# Mutating an antibody Fv against an N-acetyltransferase domain-containing protein

The starting design is an antibody Fv modelled against an N-acetyltransferase domain-containing protein from Betaproteobacteria. All structures and binding effects here are predicted by computation, not measured in a laboratory.

Target sequence: MTELTWRKAVPDDAAACIALRGRTRENAFTEAQLRDLGITVESWGDGIRGGLFSGYVCCANGRMAGYCFGDTASGEIVVLAILPEHEGAGIGKRLLGQVIDEFAANGFTSLFLGCSTDPASRSHGFYRHLGWAPTGTLDDAGDEILTLRIGQHA

Starting design: VH: EVQLVQSGAEVKKPGSSVKVSCKASGYTFTDYDISWVRQAPGQGLEWMGVIDIGEGDTNYAQKFQGRVTITADESTSTAYMELSSLRSEDTAVYYCARIYGLIWGRLDYWGQGTLVTVSS VL: NFMLTQPHSVSESPGKTVTISCTRSSGSIGRYFVQWYQQRPGSAPTTVIYEDSKRASGVPDRFSGSIDSSSNSASLTISGLKTEDEADYYCQSGDYVNLIPVFGGGTKLTVL

In silico complex, binder last:
């Protein structure tokens, strides 16, 4: 039986996050490709340590199965990554929910993310089914910017 | 236009199982989750579980974990709820409902309900 | 986990205003959307309010929803009460972490 555990990400998770990012079914990035974008074990770990990024990890039988991070200044969901063998178990929804809950508690009323415009991609349907709505805007990479209203404040 | 039509009432003996169907029409079946909610006579609404039709994953209320199985058949646009090891306390009207938005969002369309009576 | 507590019953005369409360036991009511459902006898529930204060299609504007952060509660307010408003009313909310929708215990509205 697969035992799933859930916790807040810590700086020491950066190496596993970088490695996992190269193993996703779609949009996999090798460590070298991430480095070309300025994303390294050191820079990611420093981002977590310094509070630039806040996120959660899911482990299956003690090994990282997926993670999700948000940018604490902007409210952007910067990454949601799940290993292919752990898809279909609701891990992505729960990780995303944990980030949303934290960011709502910290005063955000909306979040946003860039999403592939390809209707056949898993991410295109995934976020839309959770209520993320297109803004009608594309980012410089050609990704569609989606937004989510999160709660109501008095 | 959106409709959820459930299978007919059932009378079951304790220890048996029941499988209730919920046929959806008027929308793209895979775009929405289907939730199951029951209501015992004179009681309130009790959430049982949900299926993400597009992804196939399920989430069950702890009370029903191990006794409930929620499935879907995309080819017929039909969701199913099976409850095993039935007891008299499981006598209730069982509803399916479509979830709009996030999985805890609005249950915006409901089936007509299926009465399941468990008696010896 | 949390509970949503509603009064068991409320009553009021036609033409008057009634408010049904829904108090969240833990976590802030304002962080998660609240829905309200109406259930007439022998019928399935139907949505009247979603996302705290938005009316579902076809729902009269005399139905309104609100959030009170100080009491950690949501309210359904029905003004200009009519006899057809006599029904059971349920609030519903959840959280993003446990992915579990939670219903209030329900309130029987009697219009006298």
């Amino acid at each position: 039986m697969t035992e799933l555990t859930w916790r807040k990400a810590v700086p020491d998770d950066a190496a596993a996050c970088i490695a996992l990012r190269g193993r996703t079914r779609e949009n996999a990035f090798t460590e070298a490709q991430l480095r070309d974008l300025g994303i390294t074990v050191e820079s990611w770990g420093d981002g977590i340590r310094g509070g630039l990024f806040s996120g959660y990890v899911c482990c299956a039988n003690g090994r990282m199965a997926g993670y999700c991070f948000g940018d604490t200044a902007s409210g952007e969901i910067v990454v949601l990554a799940i290993l292919p063998e752990h898809e279909g178990a609701g891990i992505g929804k729960r990780l995303l929910g944990q980030v949303i809950d934290e960011f709502a508690a910290n005063g955000f009323t909306s979040l946003f993310l860039g999403c592939s415009t390809d209707p056949a991609s898993r991410s295109h349907g995934f976020y839309r089914h959770l209520g993320w709505a297109p803004t009608g805007t594309l980012d410089d990479a050609g990704d569609e910017i989606l937004t989510l209203r999160i709660g109501q404040h008095a | 236009e959106v409709q959820l039509v459930q299978s007919g009432a059932e009378v079951k003996k304790p220890g048996s199982s029941v499988k209730v169907s919920c046929k959806a029409s008027g929308y793209t079946f895979t775009d929405y989750d289907i939730s199951w909610v029951r209501q015992a006579p004179g009681q309130g609404l009790e959430w049982m579980g949900v299926i993400d039709i597009g992804e196939g994953d399920t989430n069950y209320a702890q009370k029903f974990q191990g006794r409930v199985t929620i499935t879907a058949d995309e080819s017929t646009s039909t969701a199913y709820m099976e409850l095993s090891s039935l007891r008299s306390e499981d006598t209730a009207v069982y509803y399916c409902a479509r979830i709009y938005g996030l999985i805890w969002g609005r249950l915006d369309y409901w089936g007509q309900g299926t009465l399941v009576t468990v008696s010896s | 986990n949390f509970m949503l507590t509603q009064p068991h019953s409320v009553s009021e005369s036609p033409g008057k205003t009634v408010t049904i409360s829904c108090t969240r036991s833990s976590g802030s009511i304002g962080r998660y959307f609240v829905q309200w459902y109406q259930q007439r006898p022998g019928s399935a529930p139907t949505t009247v309010i979603y996302e705290d204060s938005k009316r579902a299609s076809g729902v009269p504007d005399r139905f309104s929803g609100s959030i009170d952060s100080s009491s950690n509660s949501a309210s359904l307010t029905i003004s200009g009460l009519k006899t057809e408003d006599e029904a059971d009313y349920y609030c519903q909310s959840g959280d993003y972490v446990n992915l579990i929708p939670v219903f209030g215990g329900g309130t029987k509205l009697t219009v006298l």

Numbering is sequential along each chain. Binder residues carry a VH or VL label, and unlabelled residues belong to the target.

VH D33 and VH D52 form salt bridges with K93, VH D31 hydrogen-bonds to H129, and VH L102 rests on L130. VL Y32 hydrogen-bonds to D101, while VL Y96 lies along the same helix. Near the target's C-terminus, VL F33 covers R149 and G151, VL E51 pairs with R149, and VL G30 and VL D52 hydrogen-bond to Q152.

Each mutant is built on and compared with the template, the best design so far.

## VL V to H at position 97

In CDR-L3, VL V97 leans against D101. Changing it to histidine is likely a setback, and the template stays.

The mutant cannot be placed on the target with confidence, so contacts offer no explanation. A larger, polar ring may fit poorly here.

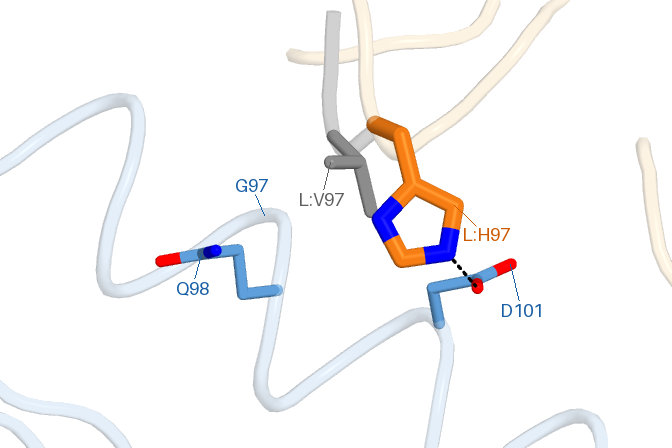
VL V to H at position 97, with the old side chain gray, the new one orange, and target residues G97, Q98 and D101 blue. Dashes in these pictures mark polar contacts in a single prediction; some don't hold up in repeat predictions, and the text doesn't count them.

## VL D to N at position 52

VL D52, in CDR-L2, touches and hydrogen-bonds to Q152. For the asparagine mutant, we'd expect binding to be far stronger than the template's, and it becomes the new template.

VL N52 keeps the hydrogen bond without the negative charge. Elsewhere, VH D33 trades its salt bridge with K93 for a hydrogen bond to H129, and VH D57 pairs with K93. The local contact does not explain so large a gain, which may depend on these wider shifts.

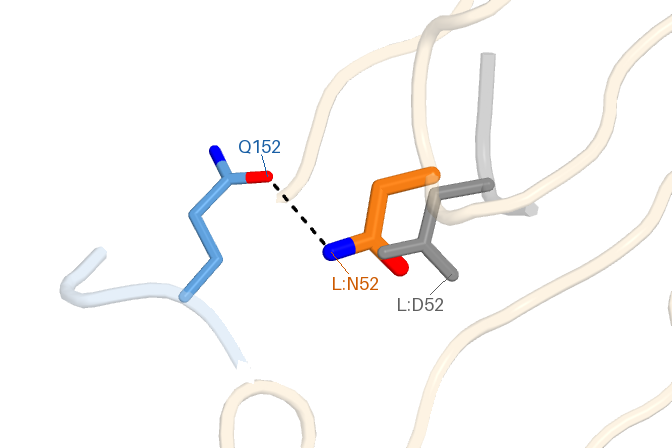
VL D to N at position 52, beside target residue Q152.

## VH D to Y at position 52 and D to S at position 57

Both CDR-H2 aspartates form salt bridges with K93, and VH D57 also lies against A89 and G90. Basically, the pair of mutations pushes predicted binding sharply downward, and neither is kept.

No reliable pose emerges. Taking both acidic partners from the lysine is a plausible cause, as is the tyrosine's bulk, but the two mutations cannot be judged separately.

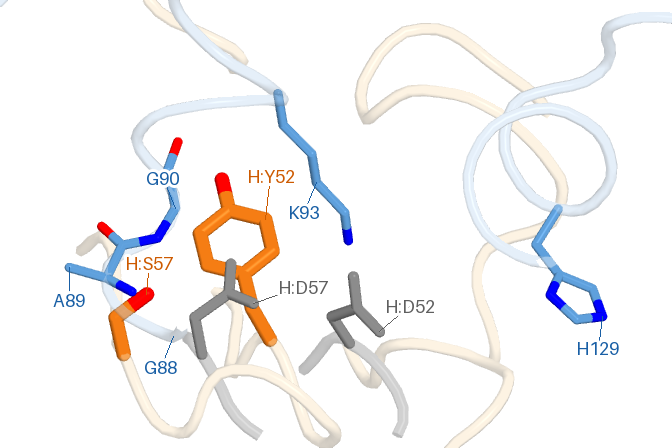
VH D to Y at position 52 and D to S at position 57, with target residues G88, A89, G90, K93 and H129.

## VL F to D at position 33

VL F33, in CDR-L1, now lies across R149, I150 and G151. With aspartate here, predicted binding is far down against the template, so phenylalanine stays.

The mutant's placement is uncertain. An acid near R149 might seem attractive, but it probably cannot replace the broad surface that a ring lays against this stretch.

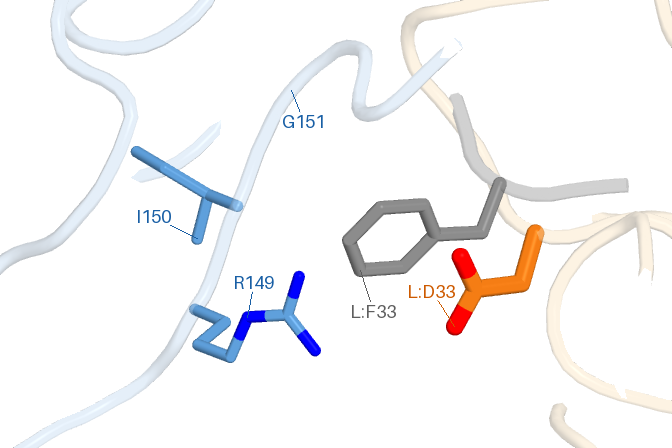
VL F to D at position 33, with target residues R149, I150 and G151.

## VH L to Y at position 102

VH L102, in CDR-H3, rests on L130. The tyrosine mutant's modelled grip is about as tight as before, and the template is unchanged.

VH Y102 reaches L96, I100 and L148 as well as L130. The wider contact brings no clear gain, perhaps because placing a hydroxyl among hydrophobic side chains has a cost.

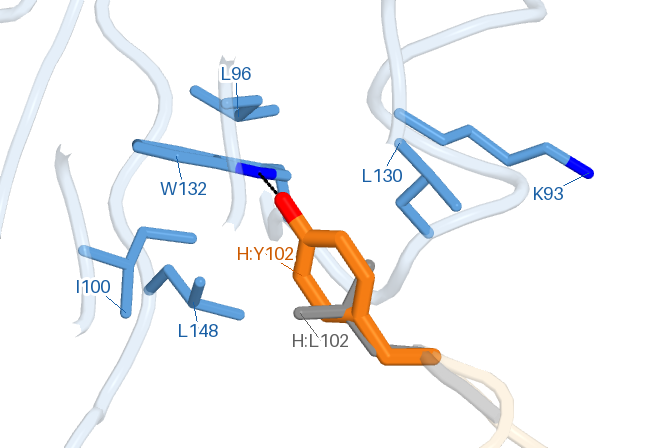
VH L to Y at position 102, with target residues including L96, I100, L130 and L148.

## VL L to V at position 99

In CDR-L3, VL L99 sits against R94. Shortening it to valine is likely a setback, so leucine remains.

VL V99 makes no lasting contact with the target, and VL Y96 moves its hydrogen bond from the backbone of I150 to that of G151. Valine seems too short to reach the arginine.

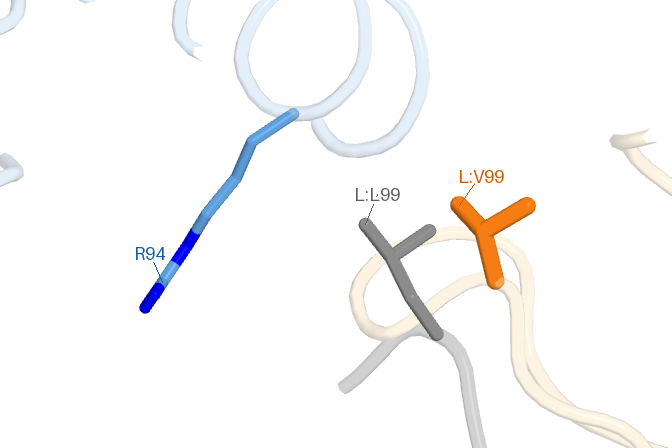
VL L to V at position 99, with target residue R94.

## VH G to F at position 54

VH G54, in CDR-H2, has no side chain and no consistent contact with the target. For the phenylalanine mutant, we'd expect much stronger binding than the template's, and the mutation is carried forward.

The ring settles against R122, G125, F126 and H129. VH E55 now touches F126, and VH D52 replaces VH D33 as a hydrogen-bond partner of H129. The gain probably comes from covering this helix face, where the tiny G125 leaves room for a ring.

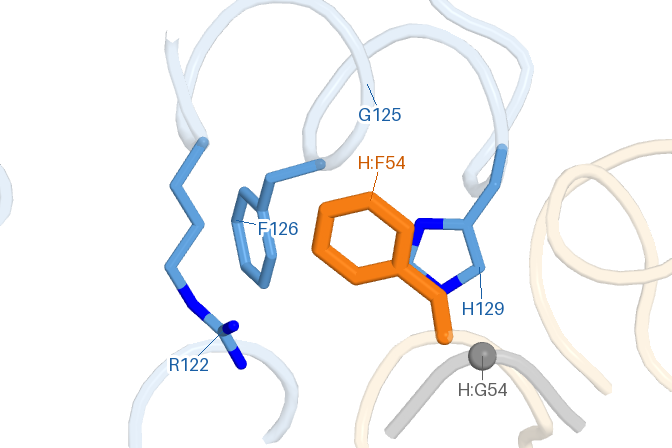
VH G to F at position 54, with target residues R122, G125, F126 and H129.

## VH G to R at position 56

VH G56, in the same loop, only grazes G88. Basically, arginine leaves predicted binding about where it was, and it is not adopted.

VH R56 also just brushes G88, while VH D57 loses its contact with A89 and G90. The long, charged side chain apparently finds no useful partner.

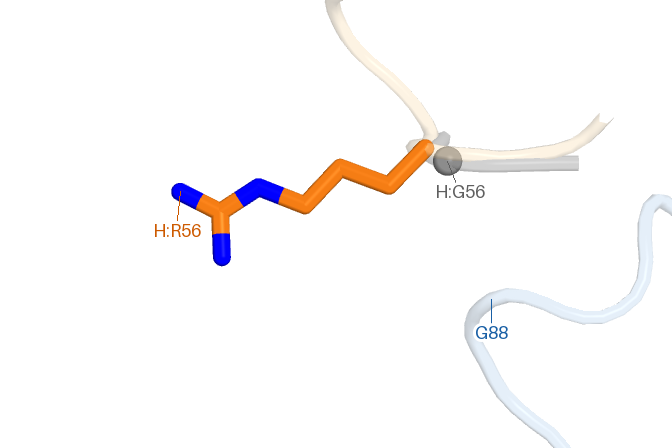
VH G to R at position 56, near target residue G88.

## VH F to V at position 54

VH F54 covers R122, G125, F126 and H129. With valine in its place, computed binding is down against the template, which keeps phenylalanine.

VH V54 has no stable hold on the target. VH E55 leaves F126, and H129 passes from VH D52 to VH D33 and the backbone of VH D31. Hydrophobic character alone seems insufficient without the ring's reach.

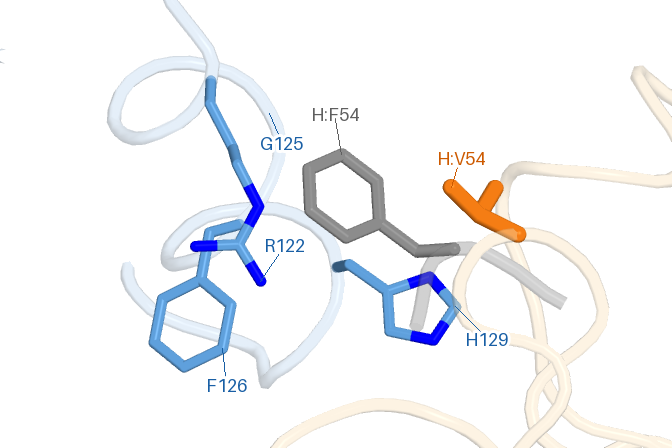
VH F to V at position 54, with target residues R122, G125, F126 and H129.

## VH I to Y at position 103

VH I103, in CDR-H3, makes only glancing contact with K93. The tyrosine mutant's predicted grip is neither clearly tighter nor looser, so isoleucine stays.

VH Y103 hydrogen-bonds to the backbones of K93 and G97, contacts L96, G97, I100 and L130, and pairs backbone to backbone with L130. VH W104 also engages G131, L148 and R149. Meanwhile, VH D57 loses G90 and VL L99 loses R94. Those losses may offset the gains, and a busier interface need not be a better one.

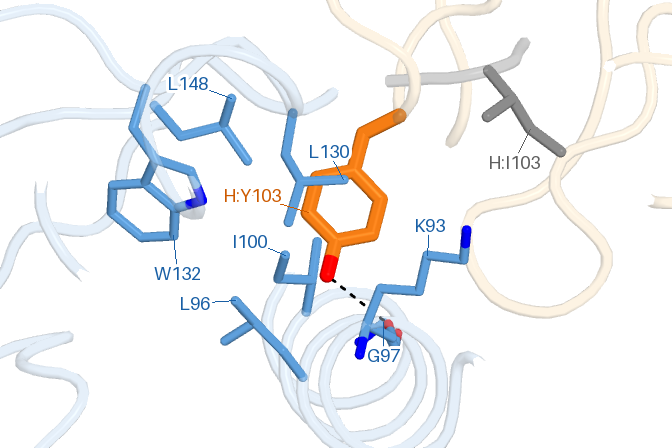
VH I to Y at position 103, with the old binder laid onto the new pose near target residues K93, L96, G97, I100 and L130.

## VH L to I at position 102

VH L102 touches L130 and shares a backbone hydrogen bond with it. The change to isoleucine is likely a wash, and the template stands.

VH I102 still touches L130 but lacks the hydrogen bond. An isomer of leucine probably offers much the same hydrophobic surface.

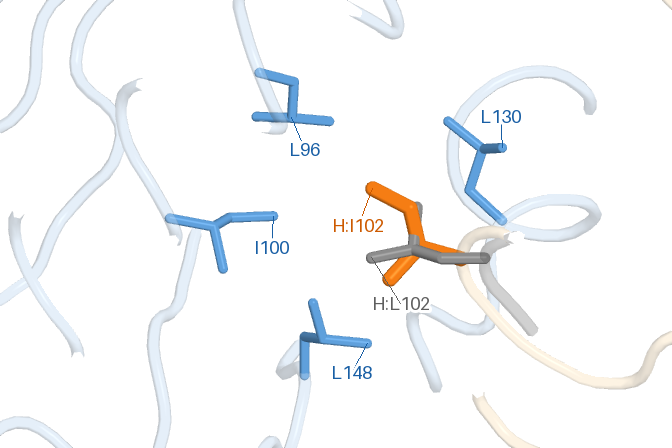
VH L to I at position 102, with target residues L96, I100, L130 and L148.

## VH D to E at position 31

In this template, VH D31 of CDR-H1 only skims H129. For the glutamate mutant, we'd expect binding on par with the template's, and aspartate is retained.

VH E31 is just as marginal a neighbour of H129, so the extra length appears to add nothing.

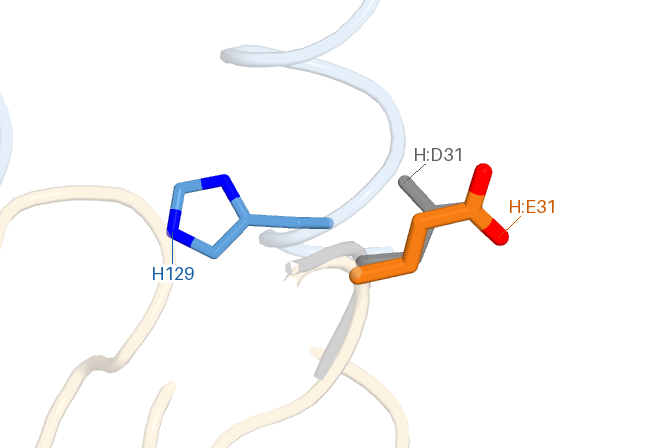
VH D to E at position 31, near target residue H129.

## VL N to D at position 52

This mutation restores the starting residue where VL N52 hydrogen-bonds to Q152. Basically, it moves predicted binding neither up nor down, and asparagine stays.

VL D52 loses the hydrogen bond and scarcely meets Q152. The contacts do not explain why a change that mattered greatly before can now be undone so cheaply. Its effect may depend on the rest of the design, which now includes VH F54.

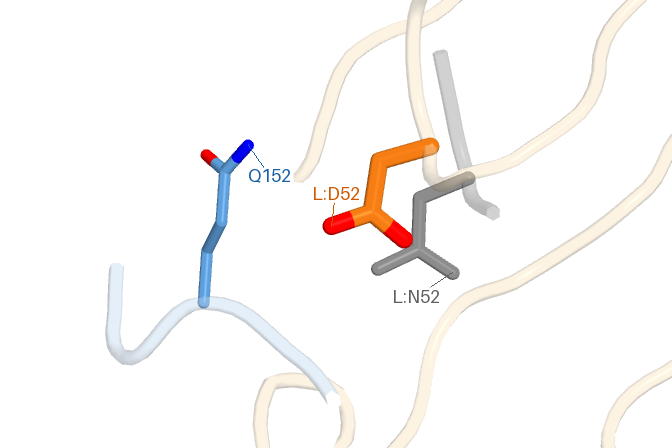
VL N to D at position 52, beside target residue Q152.

## VH L to F at position 102 and W to P at position 104

In CDR-H3, VH L102 holds L130 through packing and a backbone hydrogen bond, while VH W104 has no persistent target contact. With both mutations, predicted binding is up against the template, and this mutant replaces it.

VH F102 keeps the backbone bond and spreads over L96, G97, I100, L130 and L148, while VH P104 makes no regular contact. VL Y32 gains A104, and VL F33 gains a backbone hydrogen bond with I150. VL Y96 loses its contact with D101 and its hydrogen bond to I150.

Phenylalanine may fill the hydrophobic patch without the cost of tyrosine's hydroxyl, and proline may stiffen the loop. Neither is tested alone, so the credit belongs to the pair.

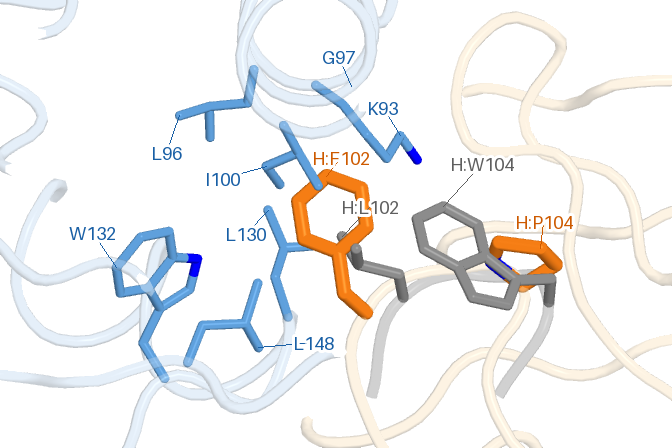
VH L to F at position 102 and W to P at position 104, with target residues including L96, G97, I100, L130 and L148.

## The resulting design

The best design carries VL N52, VH F54, VH F102 and VH P104. It is predicted to bind far better than the start, and its interface is modelled with confidence.

Final design: VH: EVQLVQSGAEVKKPGSSVKVSCKASGYTFTDYDISWVRQAPGQGLEWMGVIDIFEGDTNYAQKFQGRVTITADESTSTAYMELSSLRSEDTAVYYCARIYGFIPGRLDYWGQGTLVTVSS VL: NFMLTQPHSVSESPGKTVTISCTRSSGSIGRYFVQWYQQRPGSAPTTVIYENSKRASGVPDRFSGSIDSSSNSASLTISGLKTEDEADYYCQSGDYVNLIPVFGGGTKLTVL

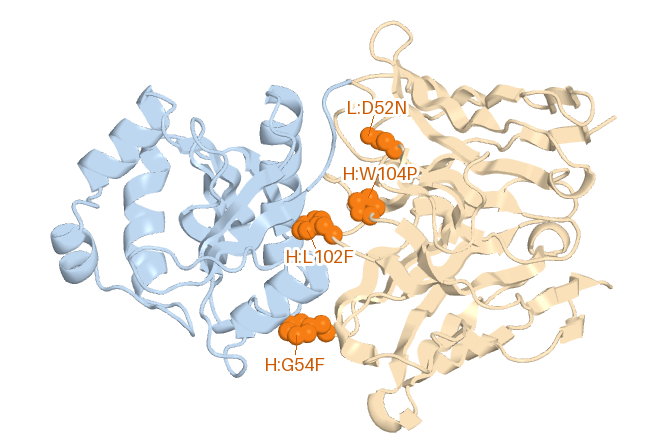
The whole final complex, with the target pale blue, the binder pale orange, and side chains that differ from the start as orange spheres.

## What this target wants from a binder

The predictions favor aromatic rings on several target surfaces. VH F54 covers the helix at G125, F126 and H129, and VL F33 lies along R149 to G151. VH F102, introduced together with VH P104, occupies the hydrophobic patch around L96, I100, L130 and L148.

Around those rings, they favor keeping the acidic pair VH D52 and VH D57 at K93, a leucine at VL position 99 to reach R94, and a compact valine at VL position 97 beside D101. Asparagine at VL position 52 suits Q152, though its advantage appears to depend on context.

They argue against shrinking VH F54 or VL L99 to valine, replacing VL F33 with aspartate, putting histidine at VL position 97, or removing both acids from K93. The single mutations tried at VH positions 31, 56, 102 and 103 bring no clear predicted gain, even where they add contacts.